# Fitting a nanobody to thiamine-phosphate synthase

Our target is thiamine-phosphate synthase from Actinomycetota: MVTIETPGKSHFDIAKAAIDGGASIIQYRDKYASSRKLFADAFELRRLTRDAGALLIINDRVDIALAVEADGVHLGQDDLSLGEARRIVGDIYIIGISATCIDEAVEAAEQGADYIGLGPIFPTPSKNDAAPPMGLDGLVEIRETVDVPIVAIGGITIDNIEEVVRAGADGIAVISAVASAPDMTSAARTITDMIQNARTQAGAR

Our starting binder is a nanobody: QLQLVESGGGLVQAGGSMRLSCAASRNVKRYVVGWHRQAPGKQRELVAKIYKKRTDYADSVKGRFTISRDNTKNTVYLQMNSLKVEDTAVYYCAARELFDSSDYWGQGTQVTVSS

The site has a hydrophobic middle, including target Ile25, Leu55, Ile94 and Tyr115, and a charged rim. The nanobody meets it mainly through CDR2 and CDR3. Numbering runs sequentially along each chain, without an antibody scheme.

Every structure, and every verdict on binding, is computed rather than measured. We compare each mutant with the parent sequence, the best design up to that point.

## 1. Arg54Tyr + Asp100Ser

In CDR2, Arg54 hydrogen-bonds to the target backbone near Arg46; in CDR3, Asp100 pairs with target Arg199 and Arg205. Of mutant and parent, neither is predicted to bind better, so the parent stays. Tyr54 hydrogen-bonds to target Arg46 and Asp71, perhaps offsetting the lost salt bridges.

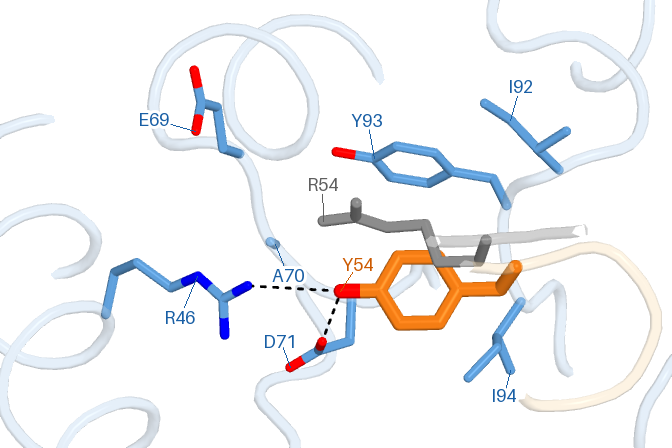
Arg54Tyr near target Arg46 and Asp71, with the old side chain gray, the new orange and target residues blue. Each close-up shows one of several predicted models, with close polar atoms joined by dashes; some don't hold up in repeat predictions, and the text doesn't count them.

## 2. Lys52His + Asp100Gln

Both old residues make salt bridges, Lys52 to target Asp114 and Asp100 to those arginines. The mutant is predicted to engage the target less well than the parent. His52 only grazes Asp114, and Gln100 hydrogen-bonds to Arg199. Neutral contacts probably cannot replace these charge pairs.

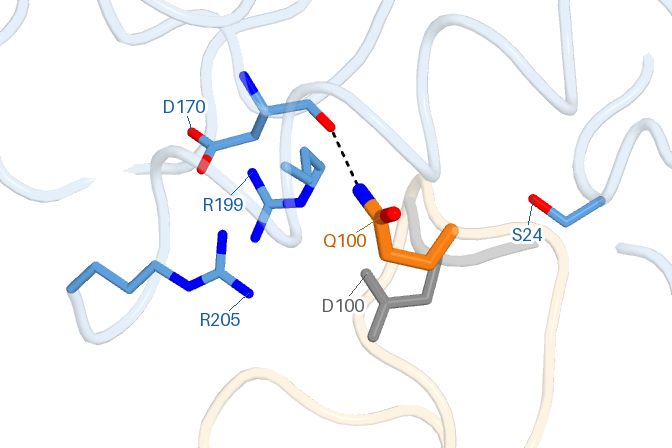
Asp100Gln near target Arg199 and Arg205.

## 3. Val32Met + Arg96Ser

Val32, in CDR1, brushes target Leu55; Arg96, in CDR3, touches target Ser24 and the Gly53 backbone. Alter both, and the predicted grip loosens. No reliable bound structure emerges, so we have no contacts to explain why.

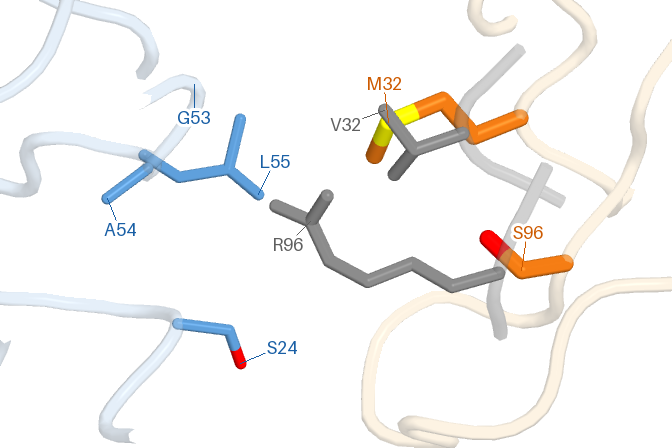
Val32Met + Arg96Ser near target Ser24, Gly53 and Leu55.

## 4. Phe99Leu + Ser102Glu

Binder Phe99 covers a patch including target Ile25, Tyr115, Pro149 and Val151; Ser102 has no steady partner. The computed outcome is positive for binding, and this becomes the parent sequence. Leu99 sits against target Pro149, Ile150 and Val151, while Glu102 reaches target Gln196. A snugger fit, the added contact or both could be responsible.

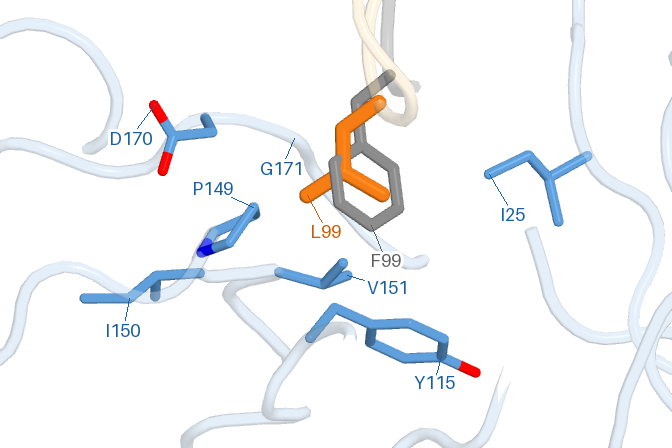
Phe99Leu near target Pro149, Ile150 and Val151.

## 5. Tyr51Trp + Leu99Phe + Glu102Ser

Tyr51, in CDR2, rests on target Ile94; Leu99 and Glu102 hold the contacts we just saw. These changes greatly decrease predicted affinity. Trp51 adds contact with target Asp114, Phe99 resumes its old place, and Ser102 nearly loses target Gln196. Undoing the previous gain probably hurts, though the tryptophan may too.

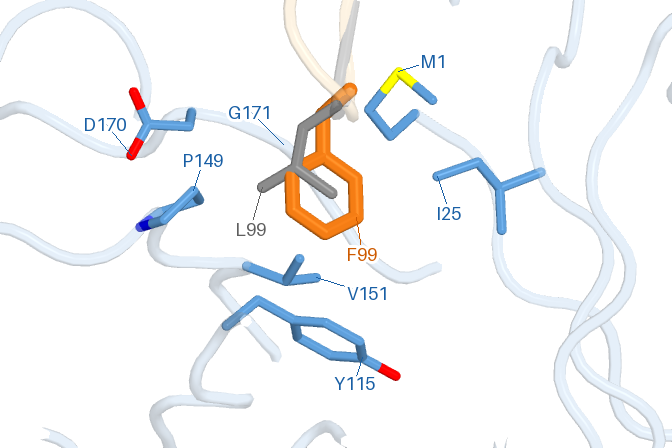
Leu99Phe near target Ile25, Tyr115 and Pro149.

## 6. Tyr51Trp + Asp100Ser

Again Tyr51 starts against target Ile94, and Asp100 pairs with target Arg199. Of the two designs, the parent is the better predicted binder. Trp51 touches target Asp114 without hydrogen-bonding, which may be too little to repay the lost salt bridge.

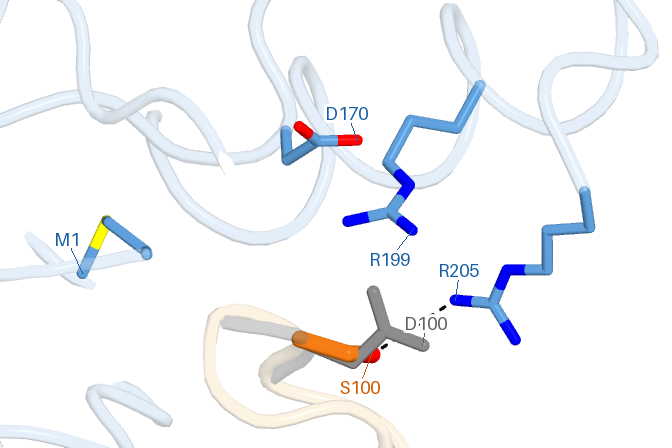
Asp100Ser near target Asp170, Arg199 and Arg205.

## 7. Val32Leu + Tyr51Trp + Arg54Tyr

Binder Val32 hardly reaches target Leu55, Tyr51 lies on target Ile94, and Arg54 pairs with target Asp71 beside the like-charged Arg46. With these changes, modelled engagement improves, giving us a new parent.

Leu32 now nestles against Leu55. Both new rings touch Ile94, while Trp51 hydrogen-bonds to target Asp114 and Tyr54 to Asp71. Rings with polar groups plausibly suit a greasy surface edged with acids. Each appeared earlier in mutants that did not improve, so the leucine or the combination may matter.

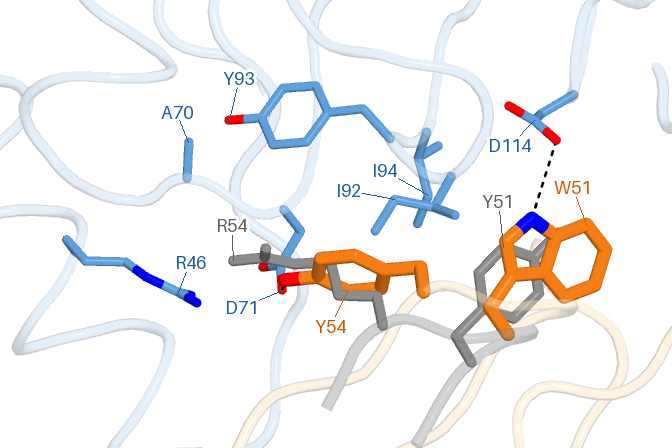
Tyr51Trp + Arg54Tyr near target Asp71, Ile94 and Asp114.

## 8. Asp100Ser + Asp103Tyr

Binder Asp100 still pairs with target Arg199, while Asp103 makes no lasting contact. Replacing them tightens the predicted grip, and we carry both changes forward. Tyr103 hydrogen-bonds to the backbone of target Gly53, binder Arg96 gains hydrogen bonds to target Ser24, and binder Glu97 takes over Arg199. That handover may make the serine affordable.

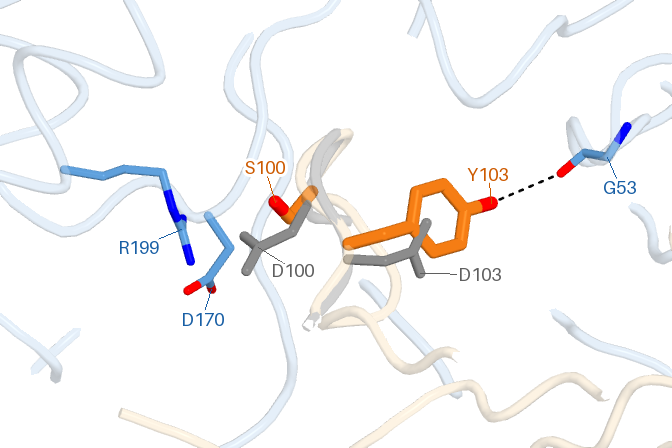
Asp100Ser + Asp103Tyr near target Gly53 and Arg199.

## 9. Leu32Ser + Ser101Asp

Binder Leu32 leans on target Leu55; Ser101 skims target Gly22, Ser24 and Thr192. Computed against the parent, the outcome is strongly negative, with no dependable binding geometry. Lost hydrophobic contact or a badly placed charge could explain it.

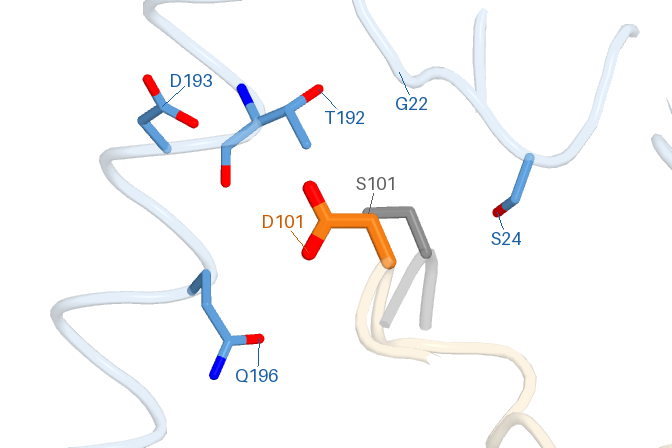
Ser101Asp, overlaid on the parent's pose, near target Gly22, Ser24 and Thr192.

## 10. Glu97Arg + Leu99His + Ser101Lys

Binder Glu97 pairs with target Arg199, Leu99 occupies the hydrophobic patch, and Ser101 makes only glancing contact. These changes sharply lower predicted affinity. Arg97 finds no partner, His99 loses target Pro149 and Ile150, and Lys101 presses against the target's Ser24 loop, where neighbouring hydrogen bonds disappear. Positive charge near Arg199 is probably unwelcome.

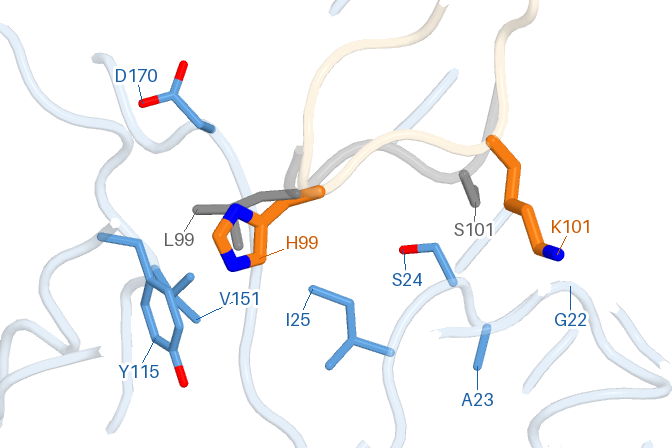
Leu99His + Ser101Lys near target Ser24, Tyr115 and Val151.

## 11. Leu32Ile + Tyr54Trp

Binder Leu32 touches target Leu55, and Tyr54 hydrogen-bonds to target Asp71. Here the parent is by far the better predicted binder. Ile32 scarcely reaches Leu55; Trp54 does reach it but lacks the hydrogen bond. Binder Lys49 loses both Leu55 and its Asp71 salt bridge, suggesting that the larger ring displaces it.

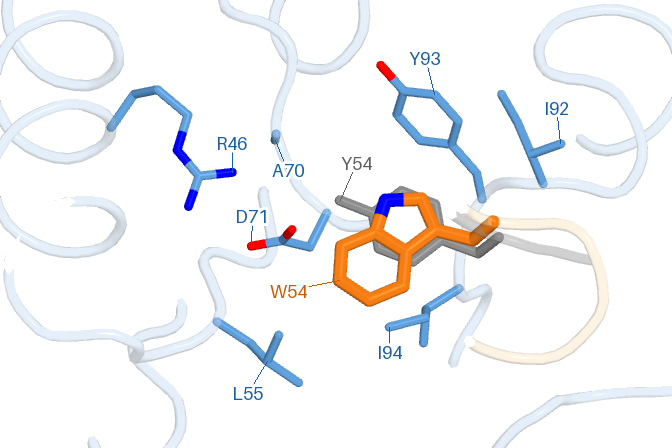
Tyr54Trp near target Leu55, Asp71 and Ile92.

## 12. Leu99Tyr + Ser100Asn

Binder Leu99 fills its patch, and the Ser100 backbone hydrogen-bonds to target Ser24. With both replaced, predicted engagement is far worse. Tyr99 shifts toward target Asp170 and Gly171, Asn100 leaves Ser24, and binder Glu97 loses its salt bridge. The bulkier residues seem to unseat CDR3.

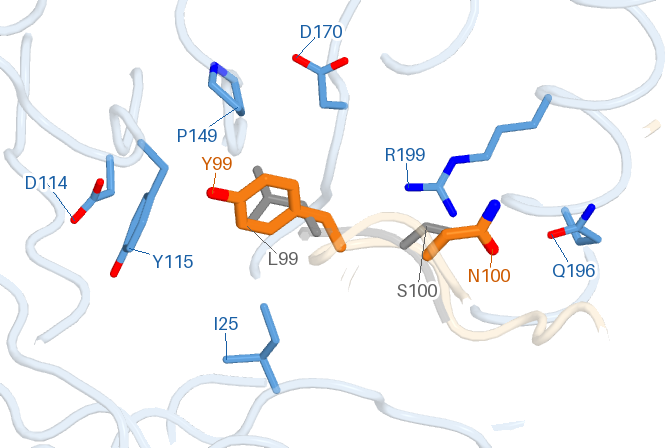
Leu99Tyr + Ser100Asn near target Tyr115, Asp170 and Arg199.

## 13. Ser100Gly + Glu102Ser

Binder Ser100 holds target Ser24, and Glu102 holds target Gln196. Shrinking both leaves the predicted grip about as it was, and we keep the parent. Both hydrogen bonds survive, probably because one needs only backbone and serine can supply the other.

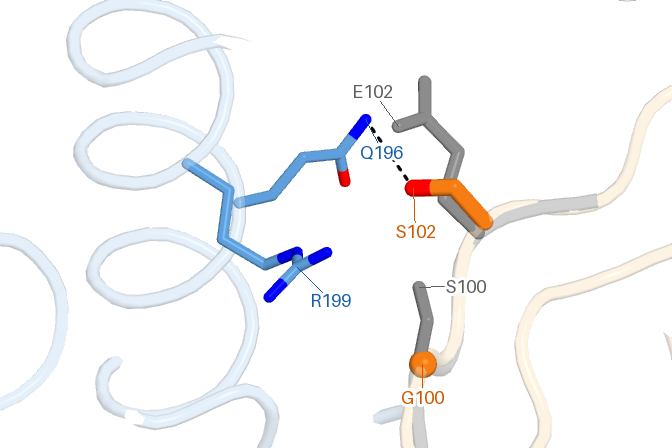
Ser100Gly + Glu102Ser near target Gln196 and Arg199.

## 14. Lys49Asn + Leu98Asn

Binder Lys49 contacts target Leu55 and Asp71; Leu98 lies against target Asp114 and Tyr115. The computation comes out strongly negative for binding and cannot place the mutant reliably. Short, polar asparagines presumably replace neither the salt bridge nor the packing.

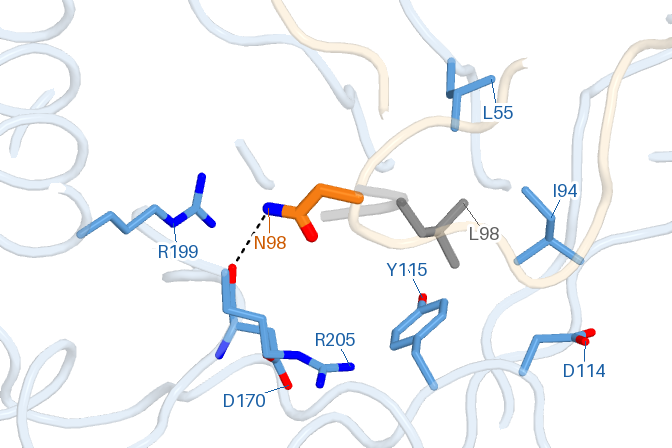
Leu98Asn near target Asp114 and Tyr115.

## 15. Lys53His + Glu102Leu

Binder Lys53 forms a salt bridge with target Asp91, and Glu102 hydrogen-bonds to target Gln196. The changes hardly alter predicted affinity, so the parent stays. His53 largely lets go, while Leu102 still touches Gln196. These polar interactions appear dispensable.

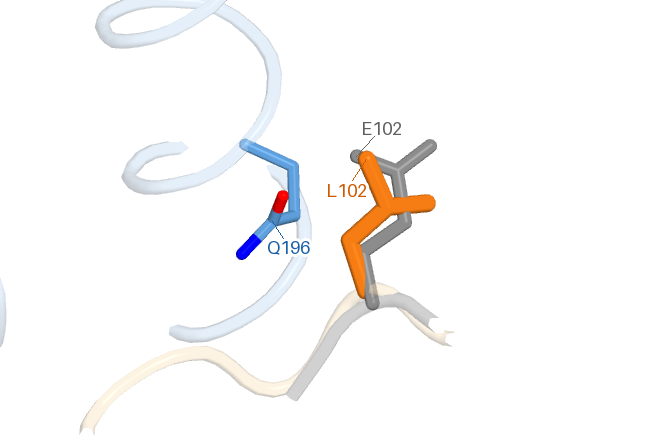
Glu102Leu beside target Gln196.

## 16. Arg96Gly + Leu98Phe

Binder Arg96 hydrogen-bonds to target Ser24, and Leu98 touches target Asp114 and Tyr115. Of the two designs, the parent is predicted to bind far better. Phe98 spreads across target Ile25, Leu55, Tyr115 and Pro149, but Gly96 holds nothing and binder Trp51 loses its hydrogen bond. Extra hydrophobic contact apparently cannot cover those losses.

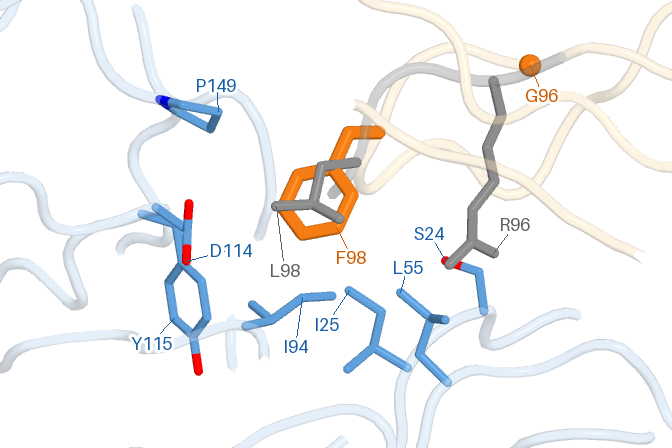
Arg96Gly + Leu98Phe near target Ser24, Leu55 and Tyr115.

## What this target wants

The best design is mutant 8, with a confidently modelled interface and far better predicted binding than the start. It carries Val32Leu + Tyr51Trp + Arg54Tyr + Phe99Leu + Asp100Ser + Ser102Glu + Asp103Tyr.

Here is its sequence: QLQLVESGGGLVQAGGSMRLSCAASRNVKRYLVGWHRQAPGKQRELVAKIWKKYTDYADSVKGRFTISRDNTKNTVYLQMNSLKVEDTAVYYCAARELLSSEYYWGQGTQVTVSS

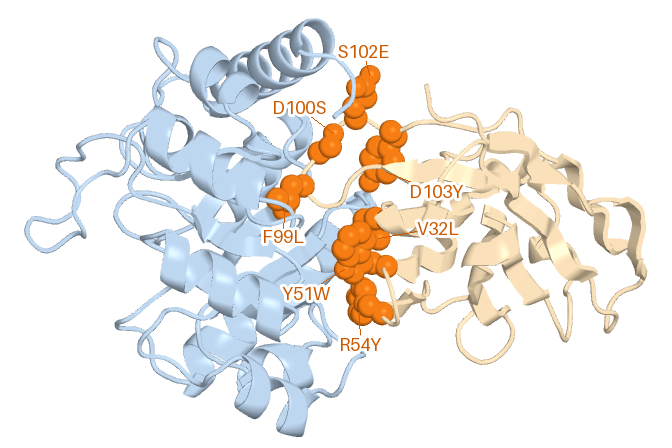
The final complex, target pale blue and binder pale orange, with changed side chains as orange spheres.

Our changes always come in groups, so single-position lessons are inferences. For the hydrophobic middle, the predictions favor binder leucines: at 32 against target Leu55, at 98 against target Tyr115, and at 99 against target Pro149 through Val151.

Around them, they favor matched polar partners: binder Lys49 and Tyr54 for target Asp71, binder Trp51 and Lys52 for target Asp114, binder Arg96 for target Ser24, binder Tyr103 for the target's Gly53 backbone, and an acid facing target Arg199. Binder positions 53 and 102 look permissive, and 100 accepts serine or glycine once Glu97 supplies that acid.

The predictions argue against polar replacements for the leucines, added positive charge at 97 and 101, stripping Lys49 or Arg96, and larger rings at 54, 98 or 99 that may cost a neighbour its hold.